# Side-chain requirements of a nanobody against a RelE/ParE family toxin

The site on this type II toxin-antitoxin system RelE/ParE family toxin posed a mixed chemical problem. Its largely helical surface set aromatic and aliphatic side chains beside charged ones, so a binder had to cover oily patches while accommodating the polar groups between them. All structures and effects described here came from computation, and none was measured.

Target sequence: MRPVFWSEEARQDYFEILHYIASDNPFAAERIVDAIEEAGNELSQFATGRPGRVAGTYEKLVIGLPYIVAYSITSKGGREVISILRVIHMARDWPAGEWPE

Starting nanobody (VHH) sequence: QVQLVESGGGSVQAGGSLRLSCAASGYTLFIKDMGWFRQAPGKEREGVAALRVKSGTTYYADSVKGRFTVSLDNAKNTVYLQMNSLKPEDTALYYCAAALLSLNDEEITSPYDYWGQGTQVTVSA

Folding the sequences together gives this model.
Amino acid sequence: MRPVFWSEEARQDYFEILHYIASDNPFAAERIVDAIEEAGNELSQFATGRPGRVAGTYEKLVIGLPYIVAYSITSKGGREVISILRVIHMARDWPAGEWPE
Amino acid sequence: QVQLVESGGGSVQAGGSLRLSCAASGYTLFIKDMGWFRQAPGKEREGVAALRVKSGTTYYADSVKGRFTVSLDNAKNTVYLQMNSLKPEDTALYYCAAALLSLNDEEITSPYDYWGQGTQVTVSA
């Protein structure tokens, strides 16, 4: 229903997660990044996240994994779109009002 | 890291055929979409053809439909572009590209994450 767009920052986060895990276990990396992508794409139908720590954003937990998809809902060409802003490991230090690193 | 190496470019007369290859290496298990782009001198790079690895679904620019075919040999991690009935306007530097996130149908020709260095195709009248 709503298109989902992955920002450059979110794509970089995704690639860093992939690279980190794949160095030790390529099949685990595949399963984990596929789950992250699925969690983000499900936002097209159900924007089920909670208000995020960064103002104006939402956060969705990737079920069964220690990752959060941070996103916003914006307008593009007169329709509502989901913009995925970051993919963040839950153990990262989260300063108030900011994303880690 | 994904590395992409194109080959198969060259010079051909109008009406001829060429087959381009793009061999992928590195994190190839994670490639979701592959595409072919081209850029003629003084023009913007344009999408030519794309393939969704999992489904085999293909996309073609209107200017090449019926003449070009994109295909994948998954065992070799190689995508091909069969170019038939070549025209002088097909002259360009042809690039292979790969994406590690599934692109939306509206974005299947962009954005891509990894790019080859390109192979030249020259079609003379």
């Amino acid at each position: 229903m709503r298109p989902v767009f992955w920002s450059e920052e979110a794509r970089q986060d995704y690639f860093e997660i992939l690279h980190y895990i794949a160095s030790d276990n390529p099949f685990a990396a595949e399963r984990i990044v596929d789950a992250i992508e699925e969690a983000g794409n499900e936002l097209s139908q159900f924007a089920t996240g909670r208000p995020g720590r960064v103002a104006g954003t939402y956060e969705k937990l990737v079920i069964g994994l220690p990752y959060i998809v941070a996103y916003s809902i914006t307008s593009k060409g007169g329709r509502e779109v989901i913009s995925i802003l970051r993919v963040i490991h839950m153990a990262r230090d989260w300063p108030a009002g900011e994303w880690p690193e | 890291q994904v590395q992409l190496v194109e080959s198969g470019g060259g010079s051909v007369q109008a009406g001829g055929s060429l087959r381009l290859s793009c061999a992928a290496s590195g994190y190839t298990l994670f490639i979701k979409d592959m595409g072919w782009f081209r850029q003629a001198p003084g023009k913007e790079r344009e999408g030519v053809a794309a393939l969704r690895v999992k489904s085999g679904t293909t996309y073609y620019a209107d200017s090449v439909k019926g003449r070009f075919t994109v295909s994948l040999d998954n065992a070799k991690n190689t995508v091909y572009l069969q170019m038939n009935s070549l025209k002088p306007e097909d002259t360009a530097l042809y690039y292979c590209a790969a994406a590690l996130l599934s692109l939306n149908d509206e974005e299947i020709t962009s954005p891509y994450d990894y790019w080859g260095q390109g192979t030249q195709v020259t079609v003379s009248a």

Residues were numbered sequentially along each chain, without an antibody numbering scheme. Every mutation was in the binder, and each mutant was built from and compared with the working design, the best found up to that point.

## 1. S110R

Binder S110, in CDR3, had no stable contact with the target. Should S110R be adopted, the model predicted, the target would be held about equally tightly. The arginine lay near the like charge of target R11, apparently at little net cost. The starting sequence remained the working design.

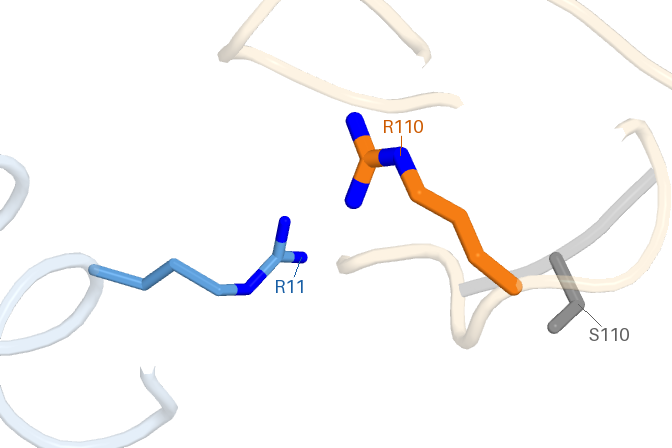
S110R near target R11, with the old side chain gray, the new one orange and target residues blue. Only one of the repeated predictions is pictured each time, with dashes for its possible hydrogen bonds; the description keeps to bonds found in a majority of the models.

## 2. L101V and D113E

In CDR3, L101 lay against target W6, R11, Y14 and E37, while D113 formed a salt bridge with R11 and touched F15. Once both mutations were introduced, the predicted interaction weakened, and they were dropped. No reliable pose emerged. Shortening the leucine or lengthening the acid could each have spoiled the fit around R11.

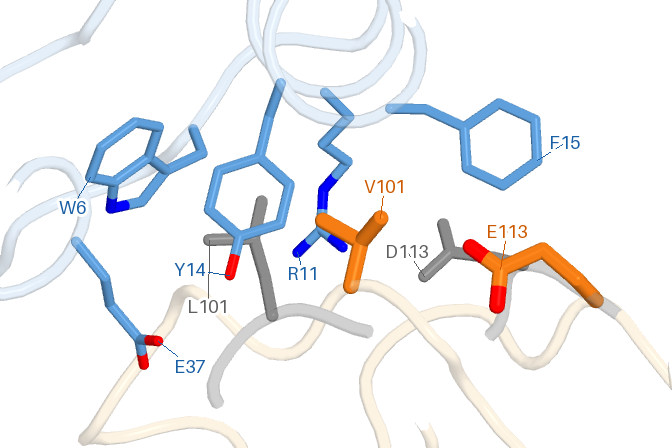
L101V and D113E with target W6, R11, Y14, F15 and E37.

## 3. F30L and L101F

F30, in CDR1, covered target L18, A22, P26, A29 and E30, and L101 occupied the patch around target W6 and Y14. The computed verdict was reduced binding, and neither mutation was kept. The complex could not be modelled with confidence. Both positions stayed hydrophobic, which suggested that shape mattered at one or both.

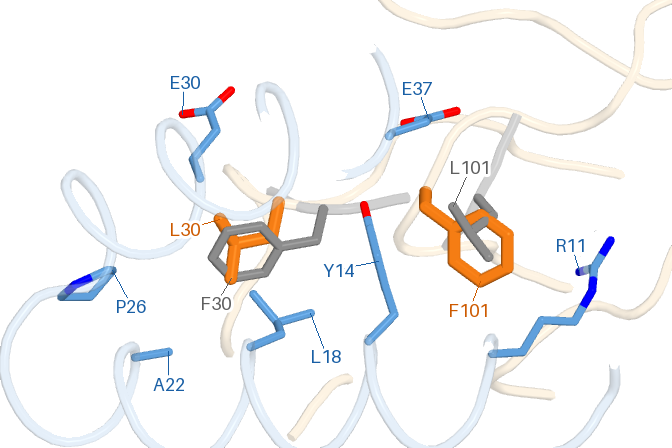
F30L and L101F with target R11, Y14, L18, A22, P26, E30 and E37.

## 4. K32Y and L100M

K32, in CDR1, formed salt bridges with target D34 and E37. L100, in CDR3, touched target F15 and hydrogen-bonded to Y14 through its backbone. The predicted interaction with this mutant suffered greatly, and it was discarded. Its pose was uncertain, but removing a positive charge between two acids was a plausible cause.

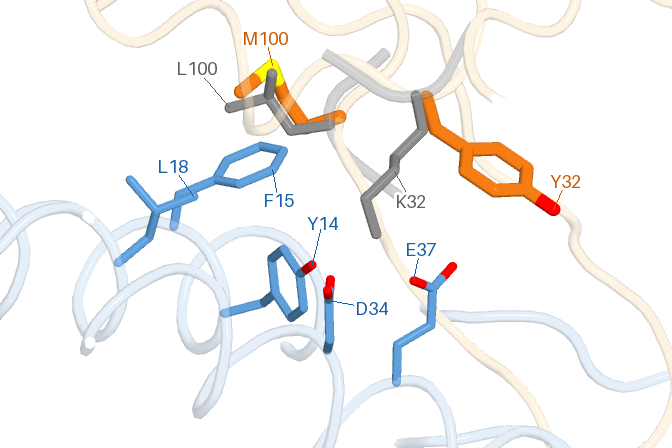
K32Y and L100M, laid onto the earlier design's pose, with target Y14, F15, L18, D34 and E37.

## 5. Y27P and K32M

Y27, in CDR1, rested on target L18, H19 and A22 and hydrogen-bonded to H19, while K32 paired with target D34 and E37. One would expect this mutant to bind far more weakly than the working design, which was retained. No dependable pose was found. Methionine lacks lysine's charge, and proline removes the aromatic ring and constrains the backbone, so either could have been responsible.

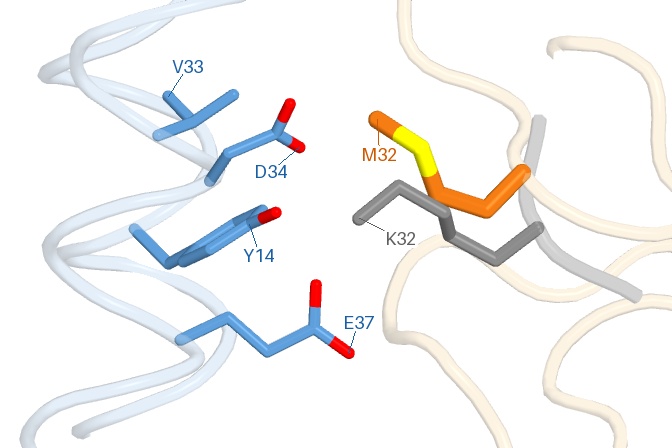
K32M with target Y14, V33, D34 and E37.

## 6. S102N

S102, in CDR3, hydrogen-bonded to target E37 through both backbone and side chain. Should S102N be adopted, the target was predicted to be held more weakly, so serine stayed. The mutant could not be placed reliably; its amide may have been unable to reproduce the hydroxyl's bonding geometry.

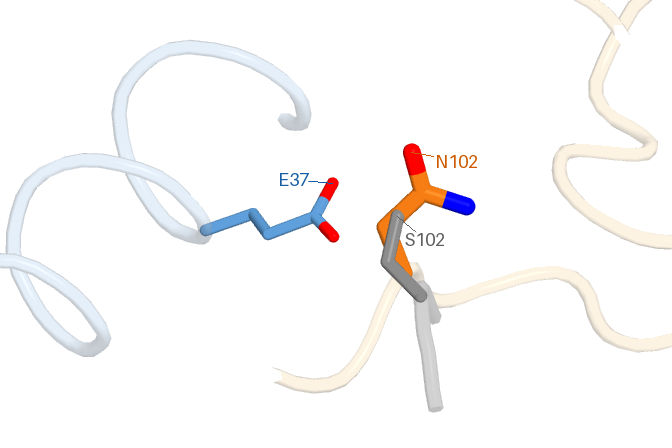
S102N with target E37.

## 7. L29R and S102R

L29, in CDR1, lay against target F27 and E30, and S102 bonded to target E37. Once both arginines were introduced, the predicted interaction strengthened, and this mutant became the working design. R29 touched target P26 and E30 and formed a salt bridge with E30, whereas R102 kept only the backbone bond to E37. The new ion pair was the likelier benefit, although it was not tested alone.

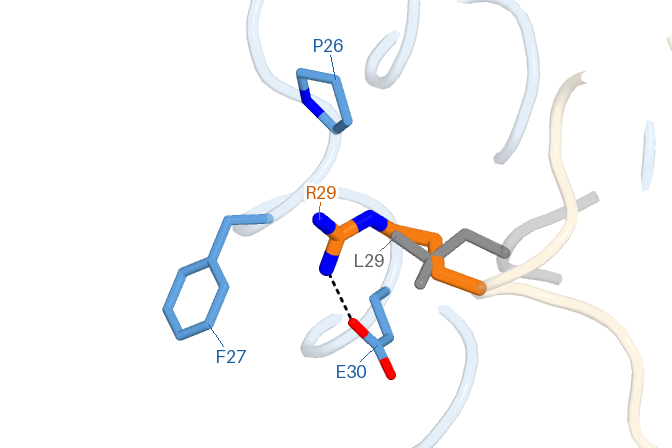
L29R with target P26, F27 and E30.

## 8. P111T

P111, in CDR3, made no lasting contact with the target. The computed verdict on P111T was greatly improved binding, and it was carried forward. Threonine made no lasting contact either; binder N104 gained contact with target F5, and L101 lost contact with target E37. These shifts hardly explained so large an effect, though releasing the proline's constraint may have let the loop settle better.

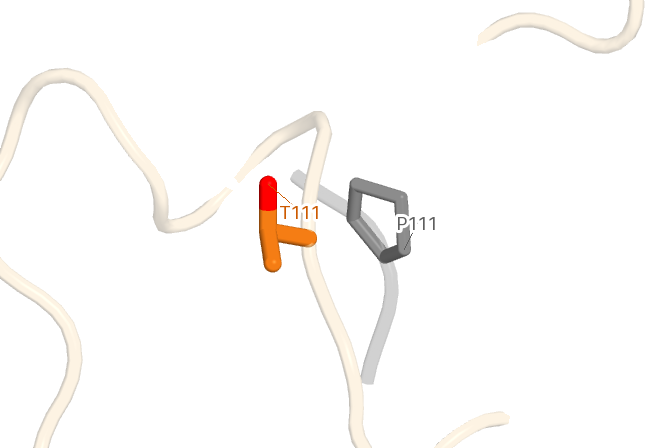
P111T, with no target residue close enough to be drawn.

## 9. R102L

R102 held target E37 through a backbone hydrogen bond. The predicted interaction between the target and the R102L mutant suffered, so arginine was retained. Leucine kept that bond and lay against E37, while binder R29 lost contact with target P26. A nonpolar side chain was probably a poor neighbor for the carboxylate.

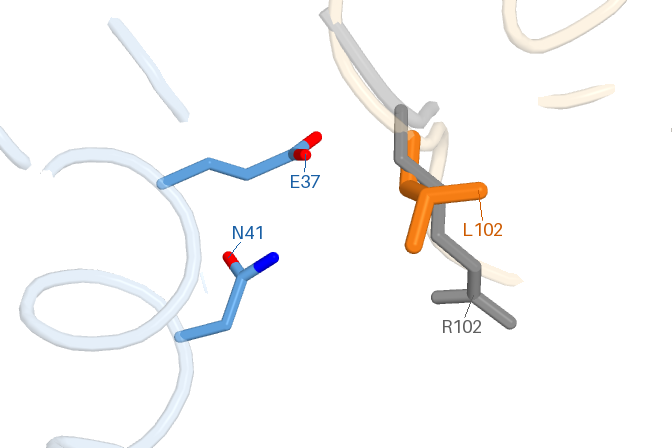
R102L with target E37 and N41.

## 10. R29N and L100G

R29 lay across target P26 and F27 and paired with E30, and the L100 backbone bonded to target Y14. One would expect this mutant to bind much more weakly than the working design, and it was not kept. N29 had no stable contact, and G100 only grazed target Y14 and F15. Both the lost ion pair and the lost leucine bulk may have contributed.

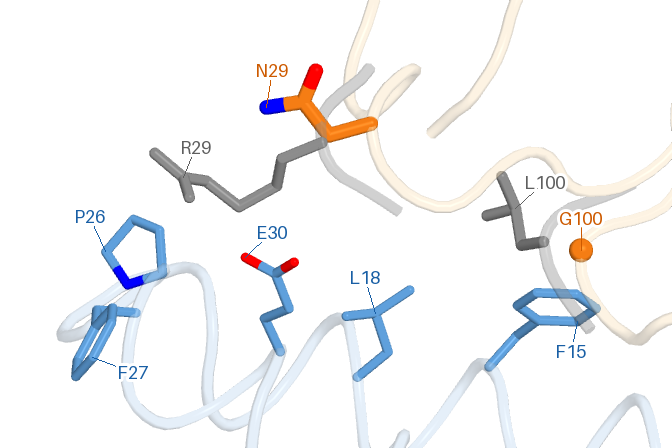
R29N and L100G with target F15, L18, P26, F27 and E30.

## 11. R29G and F30D

R29 paired with target E30, and F30 covered target L18, A22, A29, E30 and V33. Should both mutations be adopted, the target was predicted to be held far more weakly, so the working design stood. G29 made no stable contact, and D30 sat near target E30 and D34. The pair probably traded attraction and hydrophobic burial for repulsion between acids.

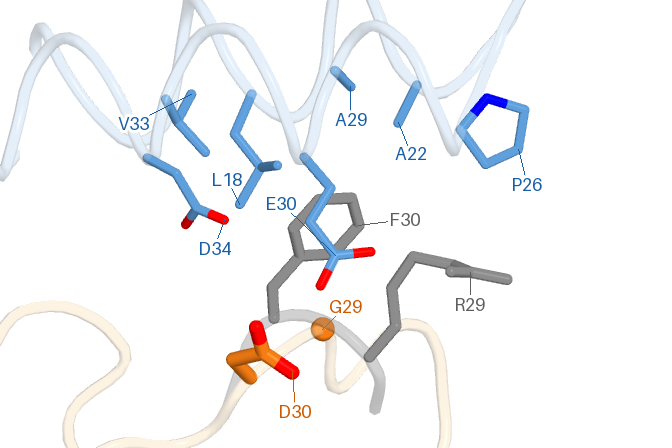
R29G and F30D with target L18, A22, P26, A29, E30, V33 and D34.

## 12. R29K and D113Q

R29 bridged to target E30 and touched P26 and F27, while D113 bridged to target R11 and touched F15. Once these mutations were introduced, the predicted interaction weakened sharply, and both were dropped. K29 preserved its salt bridge but lost P26 and F27; neutral Q113 preserved the F15 contact but lost its salt bridge. Arginine's broad surface, aspartate's charge or both appeared to matter.

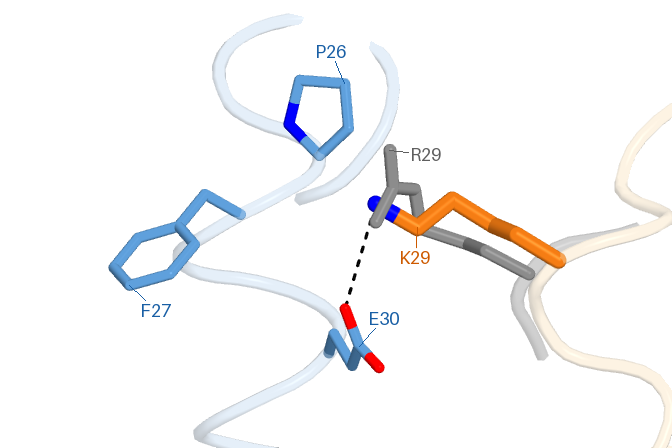
R29K with target P26, F27 and E30.

## 13. R102S and S110R

R102 bonded to target E37 only through its backbone, and S110 had no persistent target contact. The computed verdict was improved binding, and this mutant became the working design. The restored S102 added side-chain hydrogen bonds to target E37 and N41, while R110 made no persistent contact. Binder L101 gained a backbone bond to target R11 as L100 lost its bond to Y14. Serine seemed the likelier contributor, since S110R alone had changed little in an earlier background.

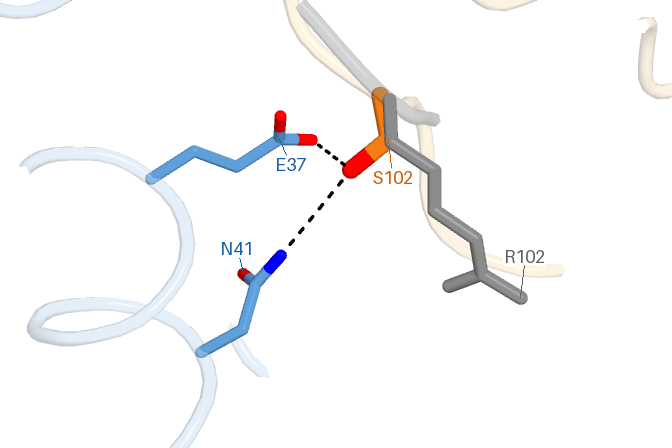
R102S with target E37 and N41.

## 14. R29V and L101V

R29 touched target P26 and F27 and paired with E30. L101 contacted target W6, R11, Y14 and E37, with a backbone bond to R11. The predicted interaction with this mutant suffered heavily, and it was set aside. V29 merely brushed E30, and V101 reached only W6 and Y14. Valine was probably too short at one or both sites, and it offered E30 no charge.

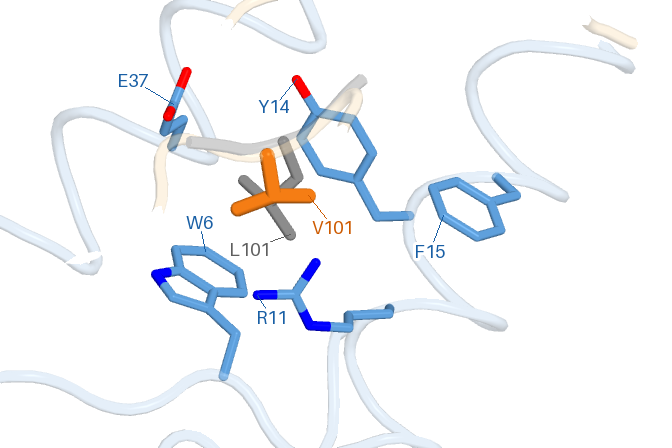
L101V with target W6, R11, Y14, F15 and E37.

## 15. R29L and S102L

R29 formed its salt bridge with target E30, and S102 hydrogen-bonded to target E37 and N41. One would expect this mutant to bind far more weakly than the working design, which was kept. L29 still touched target P26, F27 and E30, but without the ion pair, and L102 retained only the backbone bond. Nonpolar contact apparently could not replace the polar interactions.

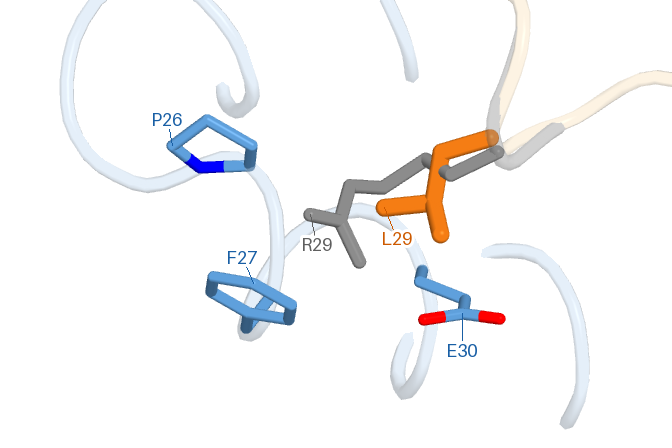
R29L with target P26, F27 and E30.

## 16. S102R and N104L

S102 bonded to target E37 and N41. N104, also in CDR3, bonded to the backbone of target V4 and touched F5 on the same strand. Should both mutations be adopted, the modelled hold on the target would be much weaker, so neither was retained. R102 only skimmed target W6, R11 and E37. L104 touched target P3, F5 and K76 but could not bond to V4. The lost hydrogen bonds probably outweighed a new salt bridge from binder E107 to K76.

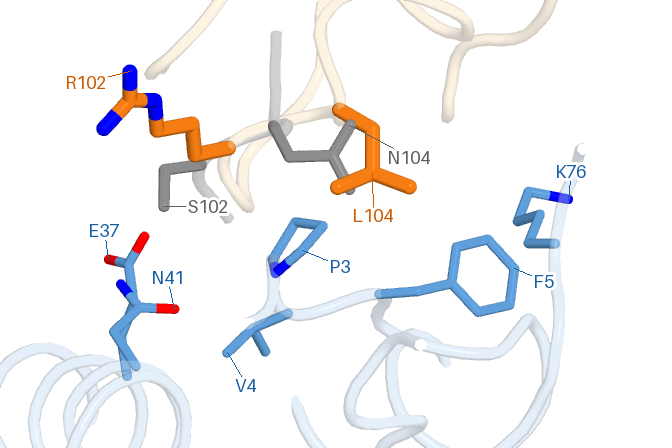
S102R and N104L with target P3, V4, F5, E37, N41 and K76.

## 17. L103F

L103, in CDR3, made only glancing contact with target R11. Once L103F was introduced, the predicted interaction weakened greatly, and leucine stayed. The ring reached target W6, but binder S102 lost its side-chain bonds to E37 and N41, and L101 its backbone bond to R11. The added bulk probably displaced the neighboring loop residues.

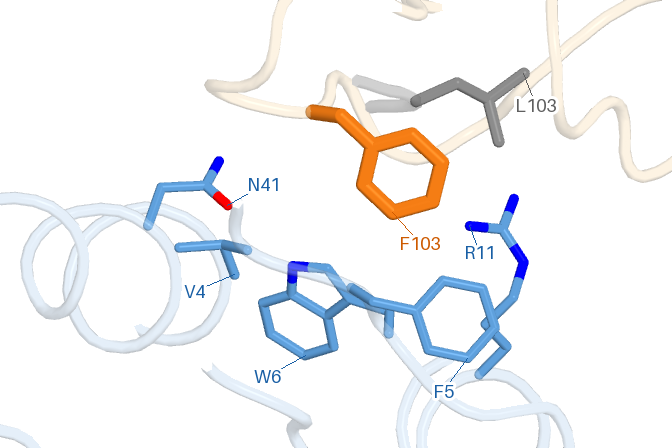
L103F with target V4, F5, W6, R11 and N41.

## 18. A99G

A99, in CDR3, lightly touched target R11. The computed verdict on A99G was reduced binding, and it was dropped. Glycine made no stable contact. Binder L100 regained its bond to target Y14 but lost F15, L101 lost its bond to R11, and S102 its bond to N41. Added backbone flexibility may have unsettled the loop.

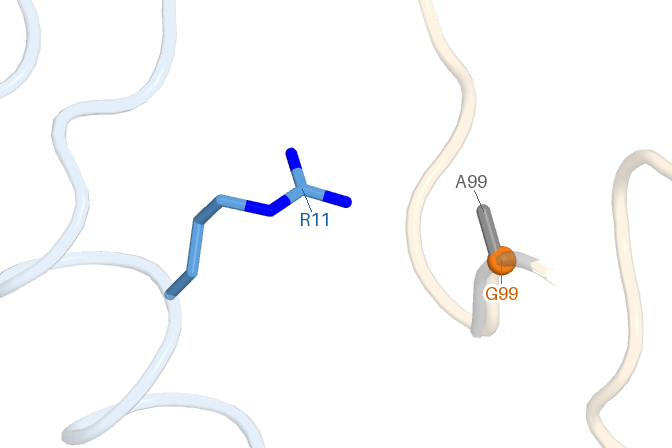
A99G with target R11.

## 19. Y27W and F30I

Y27 rested on target L18 and H19, and F30 covered target L18, A22, A29, E30 and V33. The predicted interaction with this mutant suffered severely, and it was not adopted. W27 kept tyrosine's partners, but I30 reached only L18 and E30, and binder K32 lost its salt bridge to target E37. Reduced coverage at position 30 was the more visible cause, though tryptophan could also have contributed.

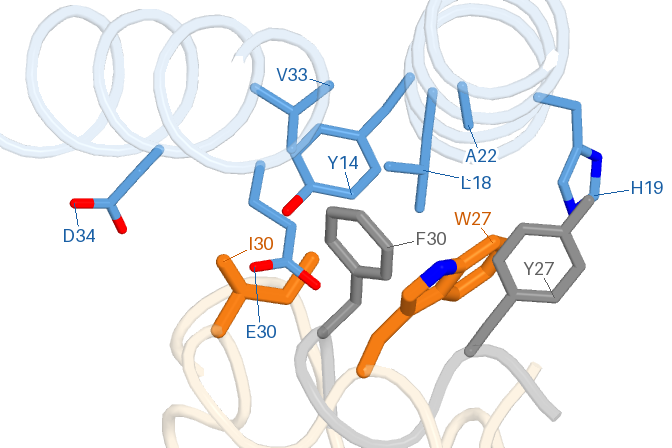
Y27W and F30I with target Y14, L18, H19, A22, E30, V33 and D34.

## The resulting design and the target's preferences

Mutant 13 was the best overall. It differed from the start by L29R, S110R and P111T, had a confidently modelled interface, and was predicted to bind far better.

Final sequence: QVQLVESGGGSVQAGGSLRLSCAASGYTRFIKDMGWFRQAPGKEREGVAALRVKSGTTYYADSVKGRFTVSLDNAKNTVYLQMNSLKPEDTALYYCAAALLSLNDEEITRTYDYWGQGTQVTVSA

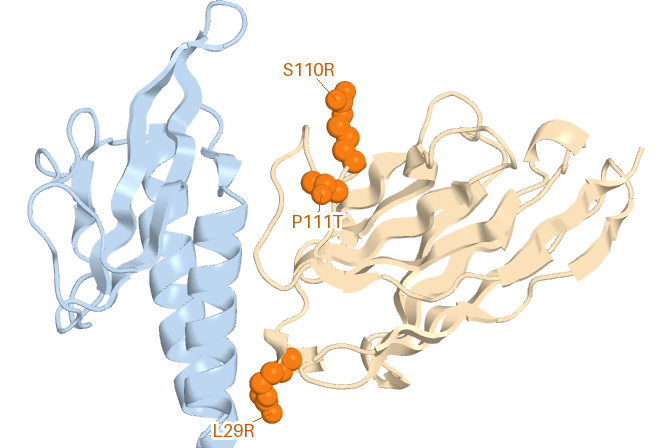
The whole final complex, with the target pale blue, the binder pale orange and side chains that differ from the start as orange spheres.

In CDR1, the predictions favored Y27 against target L18 and H19, and a broad aromatic F30 over L18, A22, A29 and V33. The target's acids called for positive partners: R29 for E30, and K32 for D34 and E37.

In CDR3, they favored L100 against target F15, L101 against W6 and Y14, and acidic D113 opposite R11. They also favored small polar side chains, with S102 bonding to target E37 and N41, and N104 to the V4 backbone. Threonine was preferred to proline at 111 despite making no stable contact, whereas R110 had no demonstrated benefit of its own.

Many of these preferences rested on paired mutations and remained inferences. The predictions argued against removing complementary charges, placing an acid at 30, shrinking the hydrophobic anchors, putting leucine at 102, or disturbing the loop with glycine at 99 or phenylalanine at 103.